# Side-chain replacements in a minibinder against a copper-binding protein

The target was a copper-binding protein.

Target sequence: MHTPLRIAGLAASLLCAALPASARDLTKGRTDLPDLVLGDDQGNDYAVSAKDIEMEAGKAYRLRITAKGQKEYKFFAPEFFRGVWMNQIIVNHLEVHMAGPPHHLEFDDQGTMEVEFVTVRAGEFPWFVQGLESRGMTGRFIVK

Starting binder: QSIEEEFEEYYRIAQRLPVSYHSRLVIEELRRLAESGDPEDPEERRERMENLLEVLKYILRRHLEQQQ

Structure prediction before any mutation:
């Protein structure tokens, strides 16, 4: 019988055996960033809780982005989304495991999207709410 | 074994695995940064290399966990 071994299964077993036991599990050390809140509950739909969010390169983070205002919020950060290793997005305890960066995050109603990612490249990466930039709905992810 | 040699070993492993398209893009960026010679300060460069290696190992571990 000459049935070949499953390549993926064999490679996975060998890789697990080859990894050092001390390799850090970045999902267990995930740091919660301050929430990024769009609009407020005082009637200011253009409020933002923070413009600049600081991080370190090579670290695992969780960012909650929350729409509190009454506008539709199309949240864009394309250079940032392409520059991190995106693990998952969580909405109402439902997990979307990522195989690529999102194009944008769209809030048609109030709610929270949790974004889990690992930073790679240091830099300053703009975020903005499309169409509301002139209202001040812009900022930067700063990775050092 | 130097940290650069360790990175190269894990990079070669990553090349042989069917990682997602997104993971592939990130792994190639890690390699570009590892080869750049930046930052100029040797201690800062060492710290960056350590971070790049940890991210590479993490991506590979997550790939293996998703296969199980």
């Amino acid at each position: 019988m000459h049935t070949p071994l499953r390549i993926a299964g064999l490679a996975a077993s060998l890789l697990c055996a080859a990894l050092p036991a001390s390799a850090r599990d970045l999902t267990k050390g995930r740091t919660d960033l301050p929430d990024l809140v769009l609009g407020d509950d005082q009637g200011n739909d253009y409020a933002v809780s923070a413009k600049d969010i600081e991080m370190e390169a090579g670290k695992a983070y969780r960012l909650r982005i929350t729409a509190k205002g009454q506008k539709e919020y199309k949240f864009f950060a394309p250079e940032f989304f392409r520059g991190v290793w995106m693990n998952q997005i969580i909405v109402n305890h439902l997990e979307v495991h990522m195989a690529g960066p999102p194009h944008h995050l769209e809030f048609d109603d109030q709610g929270t999207m949790e974004v889990e990612f690992v930073t790679v490249r240091a830099g300053e990466f703009p975020w903005f709410v499309q169409g509301l930039e002139s209202r001040g709905m812009t900022g930067r992810f700063i990775v050092k | 074994q130097s940290i650069e040699e360790e990175f190269e070993e894990y990079y070669r492993i990553a090349q042989r695995l069917p990682v997602s398209y997104h993971s592939r893009l990130v792994i190639e960026e890690l390699r570009r940064l590892a080869e750049s010679g930046d930052p100029e300060d040797p201690e800062e460069r060492r710290e960056r290399m350590e971070n790049l290696l940890e991210v590479l190992k993490y991506i590979l571990r997550r790939h293996l966990e998703q296969q199980q």

Every structure here, and every gain, loss or tie in binding, was computed rather than measured.

## The binder's first and third helices

The first trial was Arg61→His in binder helix 3, where the arginine lay against target Ala23. This variant was predicted to bind about as strongly as the starting design, which remained the template (the best design so far). The histidine rested on target Leu19 instead, apparently trading one small packing contact for another.

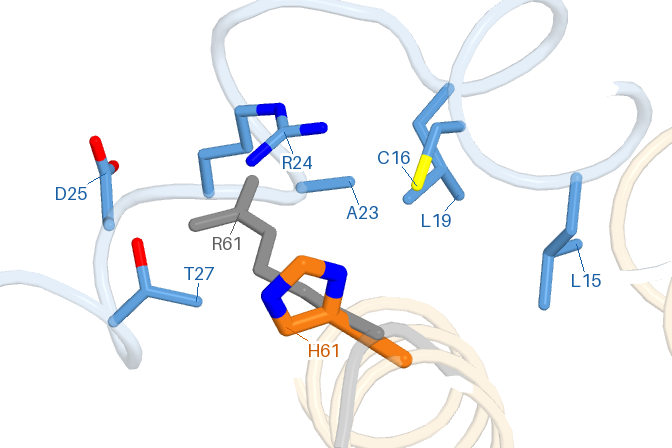
Arg61→His near target Leu19 and Ala23, with the old side chain gray, the new one orange and target residues blue. Each close-up shows one of several predicted models, with close polar atoms joined by dashes; some don't hold up in repeat predictions, and the text doesn't count them.

Binder Glu44, also in helix 3, had no consistent contact with the target. Swapping in Glu44→Lys gave a stronger predicted binder, which became the template. The lysine lay against target Lys144, hardly a natural partner for another positive charge. The binder also shifted: its Leu25 picked up target Gly83 and Val84, and its Tyr21 took over target Pro101 from its His22, which also lost hydrogen bonds to the target backbone. The new seating may have mattered more than the lysine's own contact.

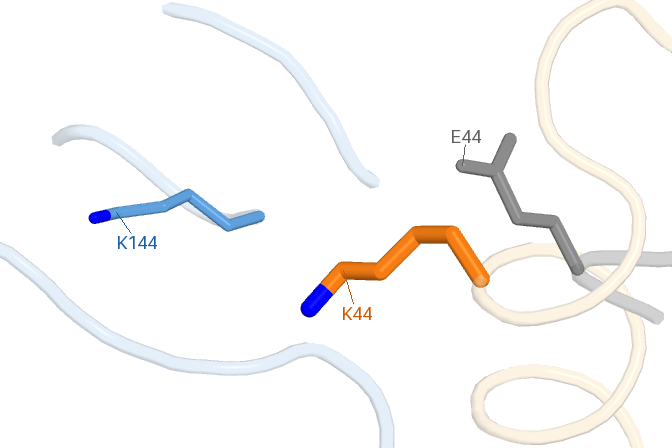
Glu44→Lys beside target Lys144.

Glu6→Arg reversed a charge in binder helix 1, again at a position with no steady partner. With this replacement, the binder was modelled to hold the target more tightly, and it was carried forward. The arginine found no partner either, but binder Ile13 gained target Leu19, and binder Lys57 and Tyr58 gained target Ala23. Any benefit was presumably indirect.

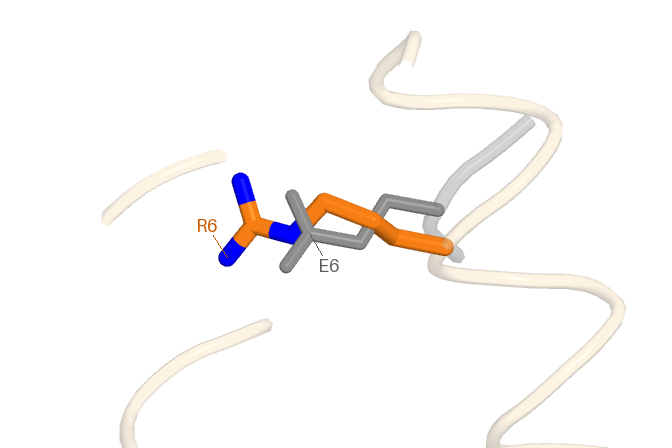
Glu6→Arg, with no target residue close enough to draw.

## The faces of helices 2 and 3

Glu29→Asp shortened an acidic side chain in binder helix 2 that lay against target loop residues Val120 and Arg121. Predicted binding was far worse than the template's. The aspartate formed a salt bridge with target Arg121, but the binder moved, and its Tyr21 lost target Pro101 and a hydrogen bond to the backbone of target Arg82. Binder His22 gained contacts nearby, so the contacts gave no clear explanation. In this setting, a new salt bridge was evidently not enough.

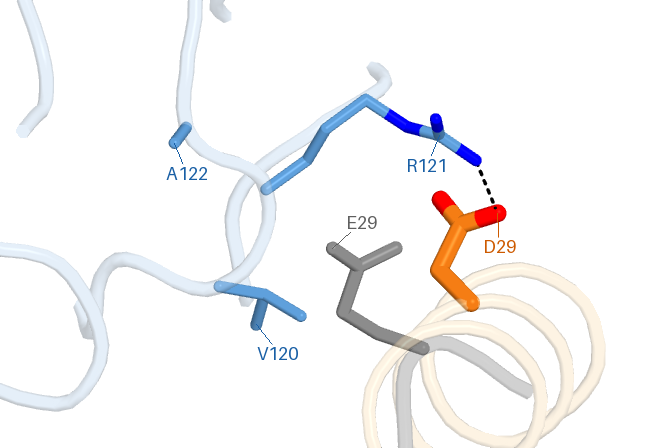
Glu29→Asp beside target Val120, Arg121 and Ala122.

Glu29→Lys put a positive charge in that same spot against target Val120 and Arg121. This variant was expected to fall far short of the template, and it could not be placed reliably on the target. Repulsion from target Arg121 was a plausible cause, although there was no trustworthy structure to support it.

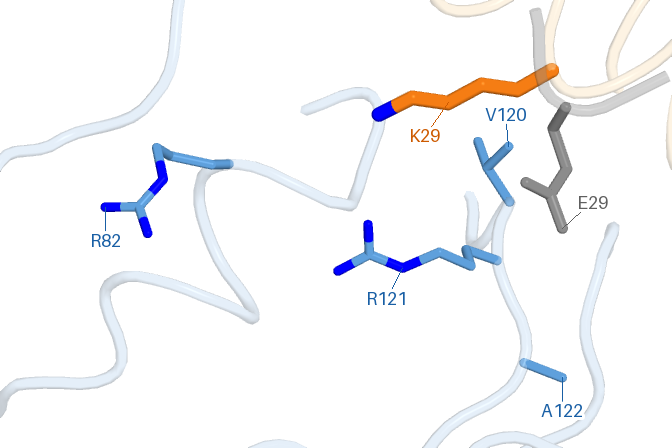
Glu29→Lys near target Arg82, Val120 and Arg121.

In helix 3, Lys57→Leu replaced a side chain resting on target Pro20 and Ala23. It likely made the binder neither tighter nor looser, and the template stayed. The leucine kept both partners and added target Leu19, while binder Leu64 lost that same residue. The hydrophobic contact seemed to have been redistributed with little net gain.

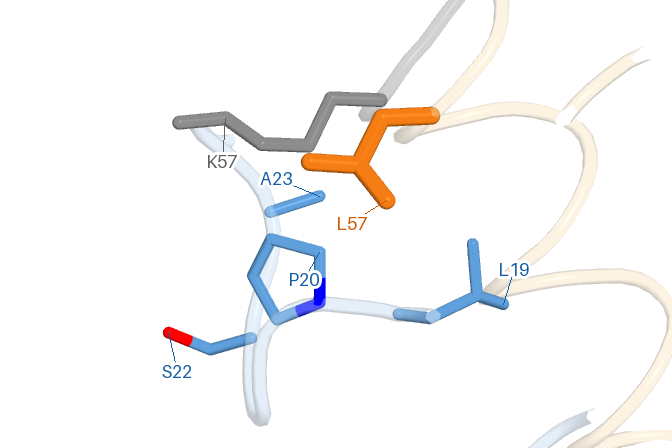
Lys57→Leu with target Leu19, Pro20 and Ala23.

The next trial combined Leu25→Tyr + Glu47→Tyr. Binder Leu25 sat against target Gly83, Val84, Val120 and Arg121, while binder Glu47 was near the like charge of target Glu56. The pair was computed to bind far more weakly than the template, with no dependable binding position. A tyrosine may have been too bulky for the leucine's niche, but neither replacement was tested alone.

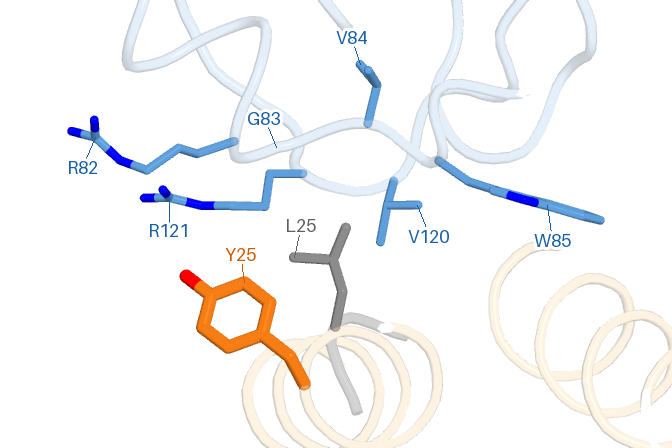
Leu25→Tyr, laid onto the earlier design's pose, near target Gly83, Val84, Val120 and Arg121.

Binder Asn51, in helix 3, hydrogen-bonded to the backbone of target Ala57 and touched target Gly58. Swapping in Asn51→Lys left a much weaker predicted binder. The lysine kept target Gly58 and formed a salt bridge with target Glu56, but the backbone hydrogen bond disappeared. Binder Arg48 also lost target Ala122, and binder Val55 lost target Gly58. A short amide probably suited this close approach to the backbone better than a long, flexible charged chain.

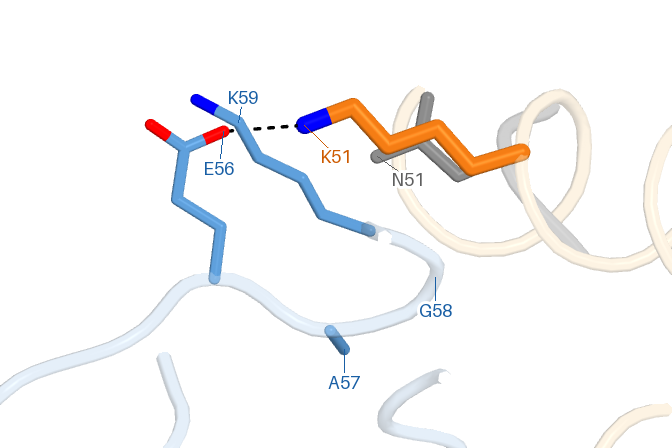
Asn51→Lys beside target Glu56, Ala57 and Gly58.

Glu29→Met offered target Val120 and Arg121 an uncharged, greasy side chain in place of the glutamate. With it, the binder was predicted to hold the target far more loosely, and its placement was uncertain. Since methionine carries no charge, repulsion could not be the whole story at this position; a polar group able to interact with the arginine may have been needed.

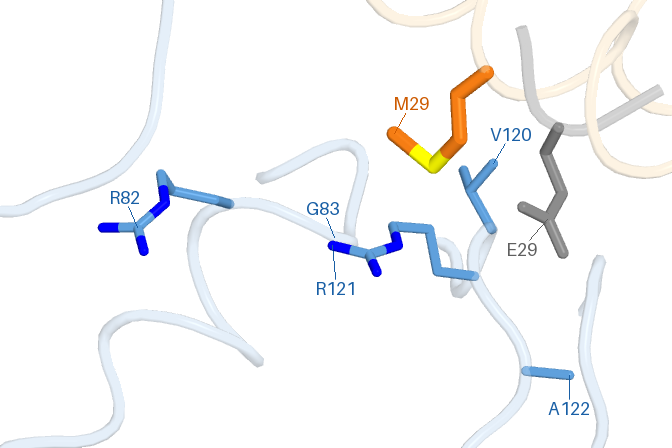
Glu29→Met, laid onto the earlier design's pose, near target Val120 and Arg121.

Val26→Tyr enlarged a helix 2 residue that touched target Val120. Modelled binding was much worse than the template's, and no credible arrangement of the complex emerged. The likeliest reading was that a large ring did not fit where the compact valine had.

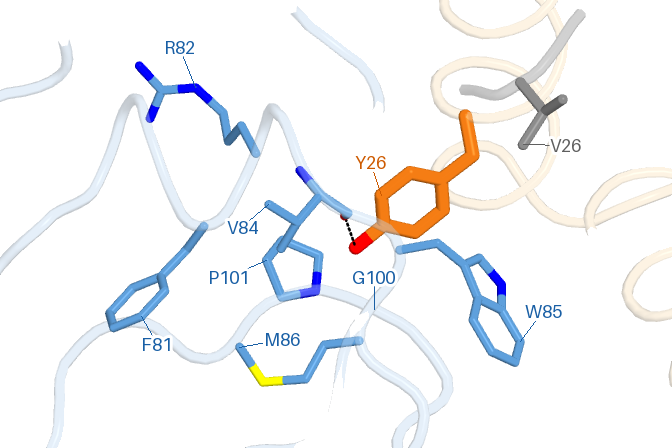
Val26→Tyr near target Arg82, Val84, Trp85 and Met86.

## Around target Trp85 and Leu26

His22→Gly removed a helix 2 side chain that lay on target Trp85 and Ala99. The variant was expected to fall short of the template. The glycine made a backbone-to-backbone hydrogen bond with target Ala99, and the binder slid, bringing its Ser23 and Val26 to target Trp85 while its Tyr21 lost target Arg82 and Pro101. The new contacts apparently did not compensate, and glycine also tends to destabilize helices.

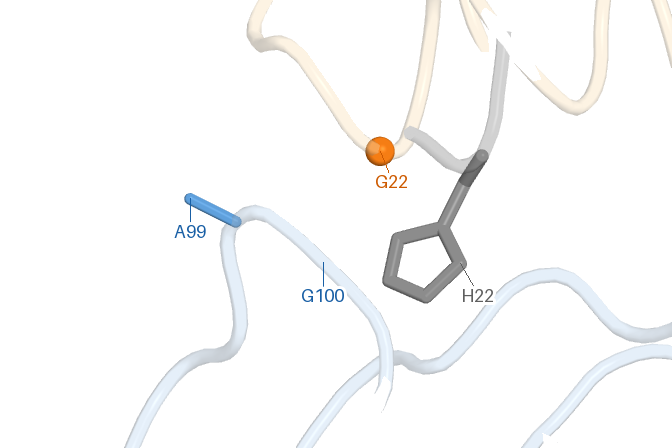
His22→Gly near target Ala99 and Gly100, with the old binder laid onto the new pose.

Arg62→Val changed a helix 3 residue with no lasting target contact in this template. It likely made the binder looser. The valine had no partner either, and although some neighboring contacts were gained, binder Tyr58 lost target Ala23 and binder Leu64 lost target Leu19. Valine's branched side chain is a poor helix former, which may have disturbed this stretch.

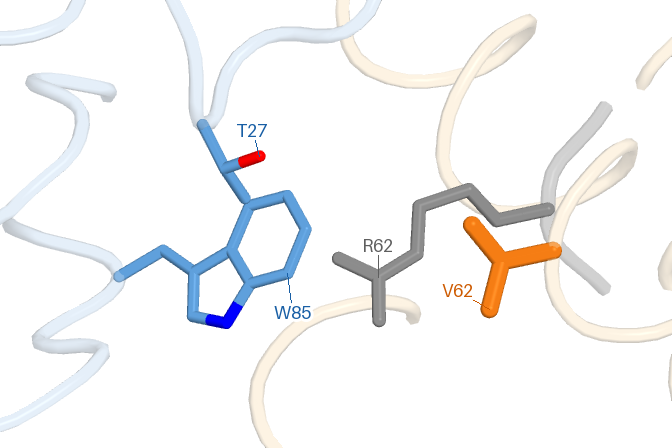
Arg62→Val near target Thr27 and Trp85.

Glu54→Phe placed an aromatic ring at another helix 3 position lacking a regular partner. This binder was predicted to bind more strongly and became the template. The ring settled on target Asp25, Leu26 and Thr27, probably burying surface that the glutamate had left unused. The binder also repositioned: its Glu47 formed a salt bridge with target Lys59 and its His22 hydrogen-bonded to the backbone of target Met86, while its Tyr10 and Ile13 left target Leu19.

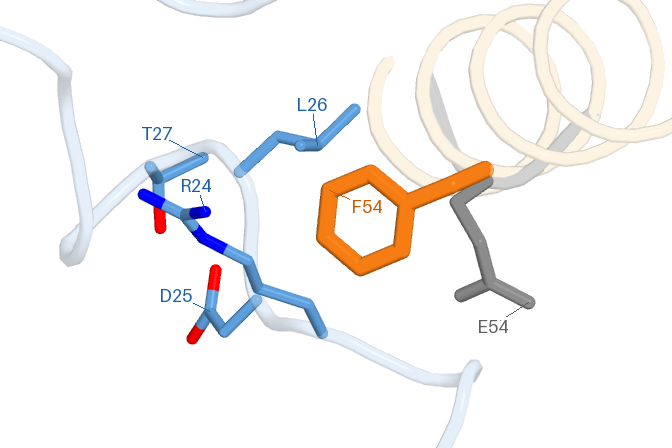
Glu54→Phe with target Asp25, Leu26 and Thr27, the old binder laid onto the new pose.

One turn along, binder Tyr58 rested on target Thr27 and Trp85. Swapping in Tyr58→Lys gave a weaker predicted binder, so the template was unchanged. The lysine still lay along target Trp85 but no longer reached target Thr27. With the rest of the interface as it was, the slimmer side chain probably just covered less surface.

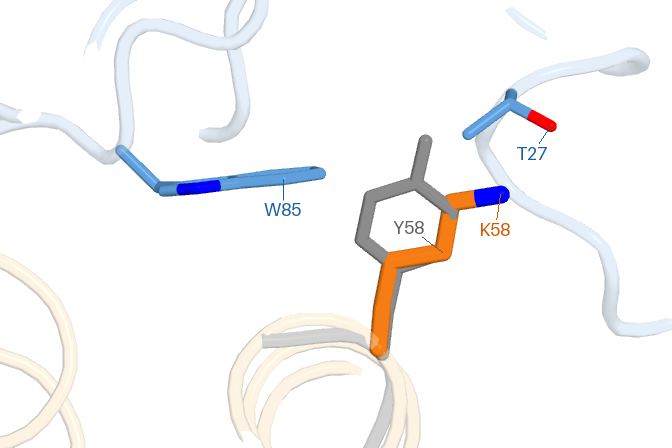
Tyr58→Lys near target Thr27 and Trp85, with the old binder laid onto the new pose.

Phe54→Pro took away the ring lying on target Asp25, Leu26 and Thr27. With proline there, the binder was computed to hold the target much more loosely. The proline touched target Arg24 and Leu26, but the binder moved and its Tyr21 lost target Arg82, Gly100 and Pro101. Proline offers less surface and cannot donate a helical backbone hydrogen bond, so both packing and helix shape may have suffered.

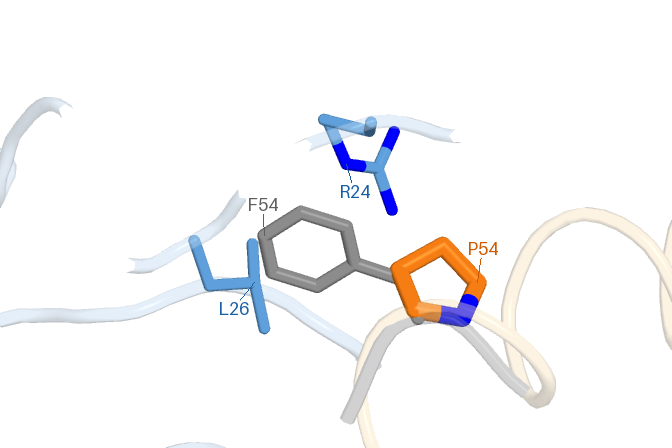
Phe54→Pro near target Arg24 and Leu26, with the old binder laid onto the new pose.

## Facing target Leu19, Val120 and Arg121

Lys57→Arg kept the charge at a position that by then had no stable target contact. Predicted binding was roughly on par with the template's, and the replacement was not kept. The arginine reached target Leu19, as did binder Tyr10. As with leucine at this position, extra contact with Leu19 seemed to count for little.

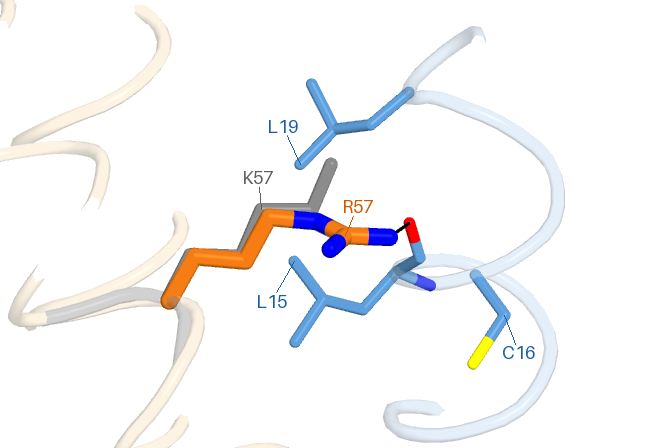
Lys57→Arg near target Leu15 and Leu19, with the old binder laid onto the new pose.

Leu52→Tyr enlarged a helix 3 residue that sat against target Val120. The variant was expected to fall well short of the template. The tyrosine only grazed that valine, and the binder shifted, with its Tyr21 again losing target Arg82, Gly100 and Pro101. The ring probably could not occupy the leucine's space without reseating the helices.

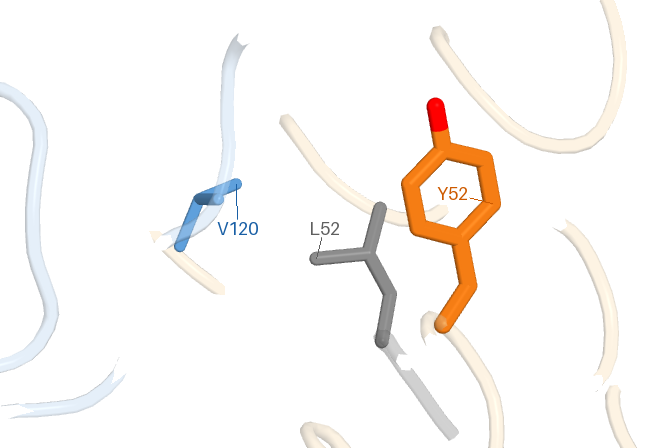
Leu52→Tyr near target Val120, with the old binder laid onto the new pose.

Glu29→Asp + Tyr58→Lys changed both helices together. In this template, binder Glu29 touched target Val120, and binder Tyr58 lay on target Thr27 and Trp85. The combination likely made a tighter binder, and it became the template. The aspartate contacted target Val120 and formed a salt bridge with target Arg121, while the lysine stayed on target Trp85. In a shifted arrangement, binder His22 took over target Arg82 and Pro101 from binder Tyr21.

Each replacement had lowered predicted binding alone, although the aspartate had been tried before binder Phe54 was present. Neither could be credited separately. Perhaps the slimmer residue at 58 allowed a seating that suited the shorter acid at 29.

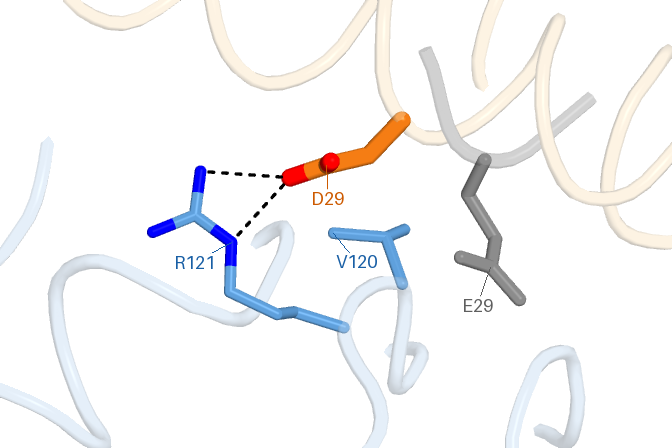
Glu29→Asp with target Val120 and Arg121, the old binder laid onto the new pose.

Asp29→Asn + Lys57→Arg altered the binder's salt-bridge partner for target Arg121 and a lysine that now lay on target Leu19. This variant was predicted to bind about as strongly as the template, which was retained. The asparagine still sat against target Val120 and Arg121 without the salt bridge, and the new arginine only brushed target Leu19. A small polar residue therefore seemed sufficient at 29, though the two replacements could have offset each other.

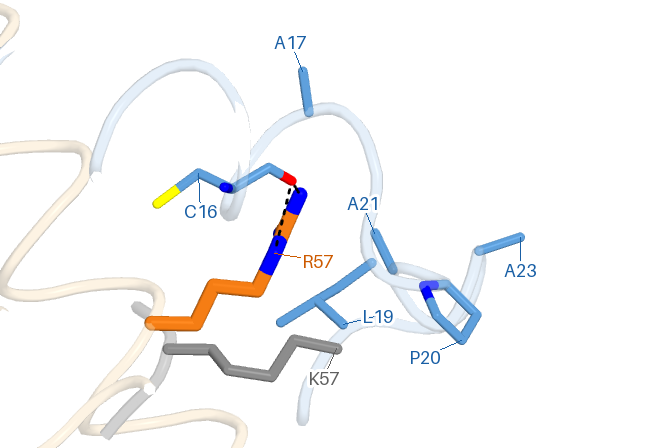
Lys57→Arg near target Cys16, Leu19 and Pro20.

## The whole interface

The best design carried Glu6→Arg + Glu29→Asp + Glu44→Lys + Glu54→Phe + Tyr58→Lys. It was predicted to bind far better than the starting design, with a confidently modelled interface.

Final binder: QSIEERFEEYYRIAQRLPVSYHSRLVIEDLRRLAESGDPEDPEKRRERMENLLFVLKKILRRHLEQQQ

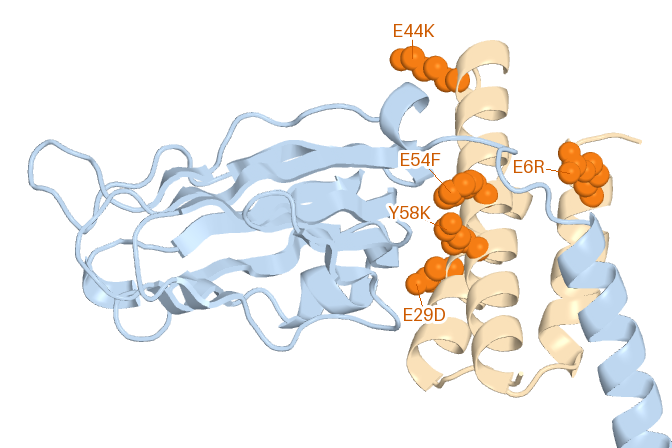
The final complex, with the target pale blue, the binder pale orange and side chains that differ from the start as orange spheres.

The predictions favored a binder that covered target Trp85, here with binder Val26, Phe54, Val55, Lys58 and Ile59. An aromatic ring at binder position 54, also reaching target Leu26, was the clearest direct gain. Against target Val120, they favored modest aliphatic side chains, such as binder Val26, Leu30 and Leu33.

Among the polar positions, they favored a short amide at binder 51 beside the backbone of target Ala57 and Gly58, and retaining His22, which ended up against target Arg82 and Pro101. Binder 29, facing target Arg121, suited an acid or small amide, with the preferred length depending on the rest of the design, as did the choice of tyrosine or lysine at 58. Arginine at 62, which ultimately hydrogen-bonded to target Asn87, was preferred over valine. Arg6 and Lys44 were favored for less clear reasons, while binder 57 and 61 tolerated the replacements tried.

The predictions argued against tyrosine at binder 26 or 52, lysine or methionine at 29, lysine at 51, glycine at 22 and proline at 54. They also gave little reason to pursue a salt bridge at the cost of the surrounding fit.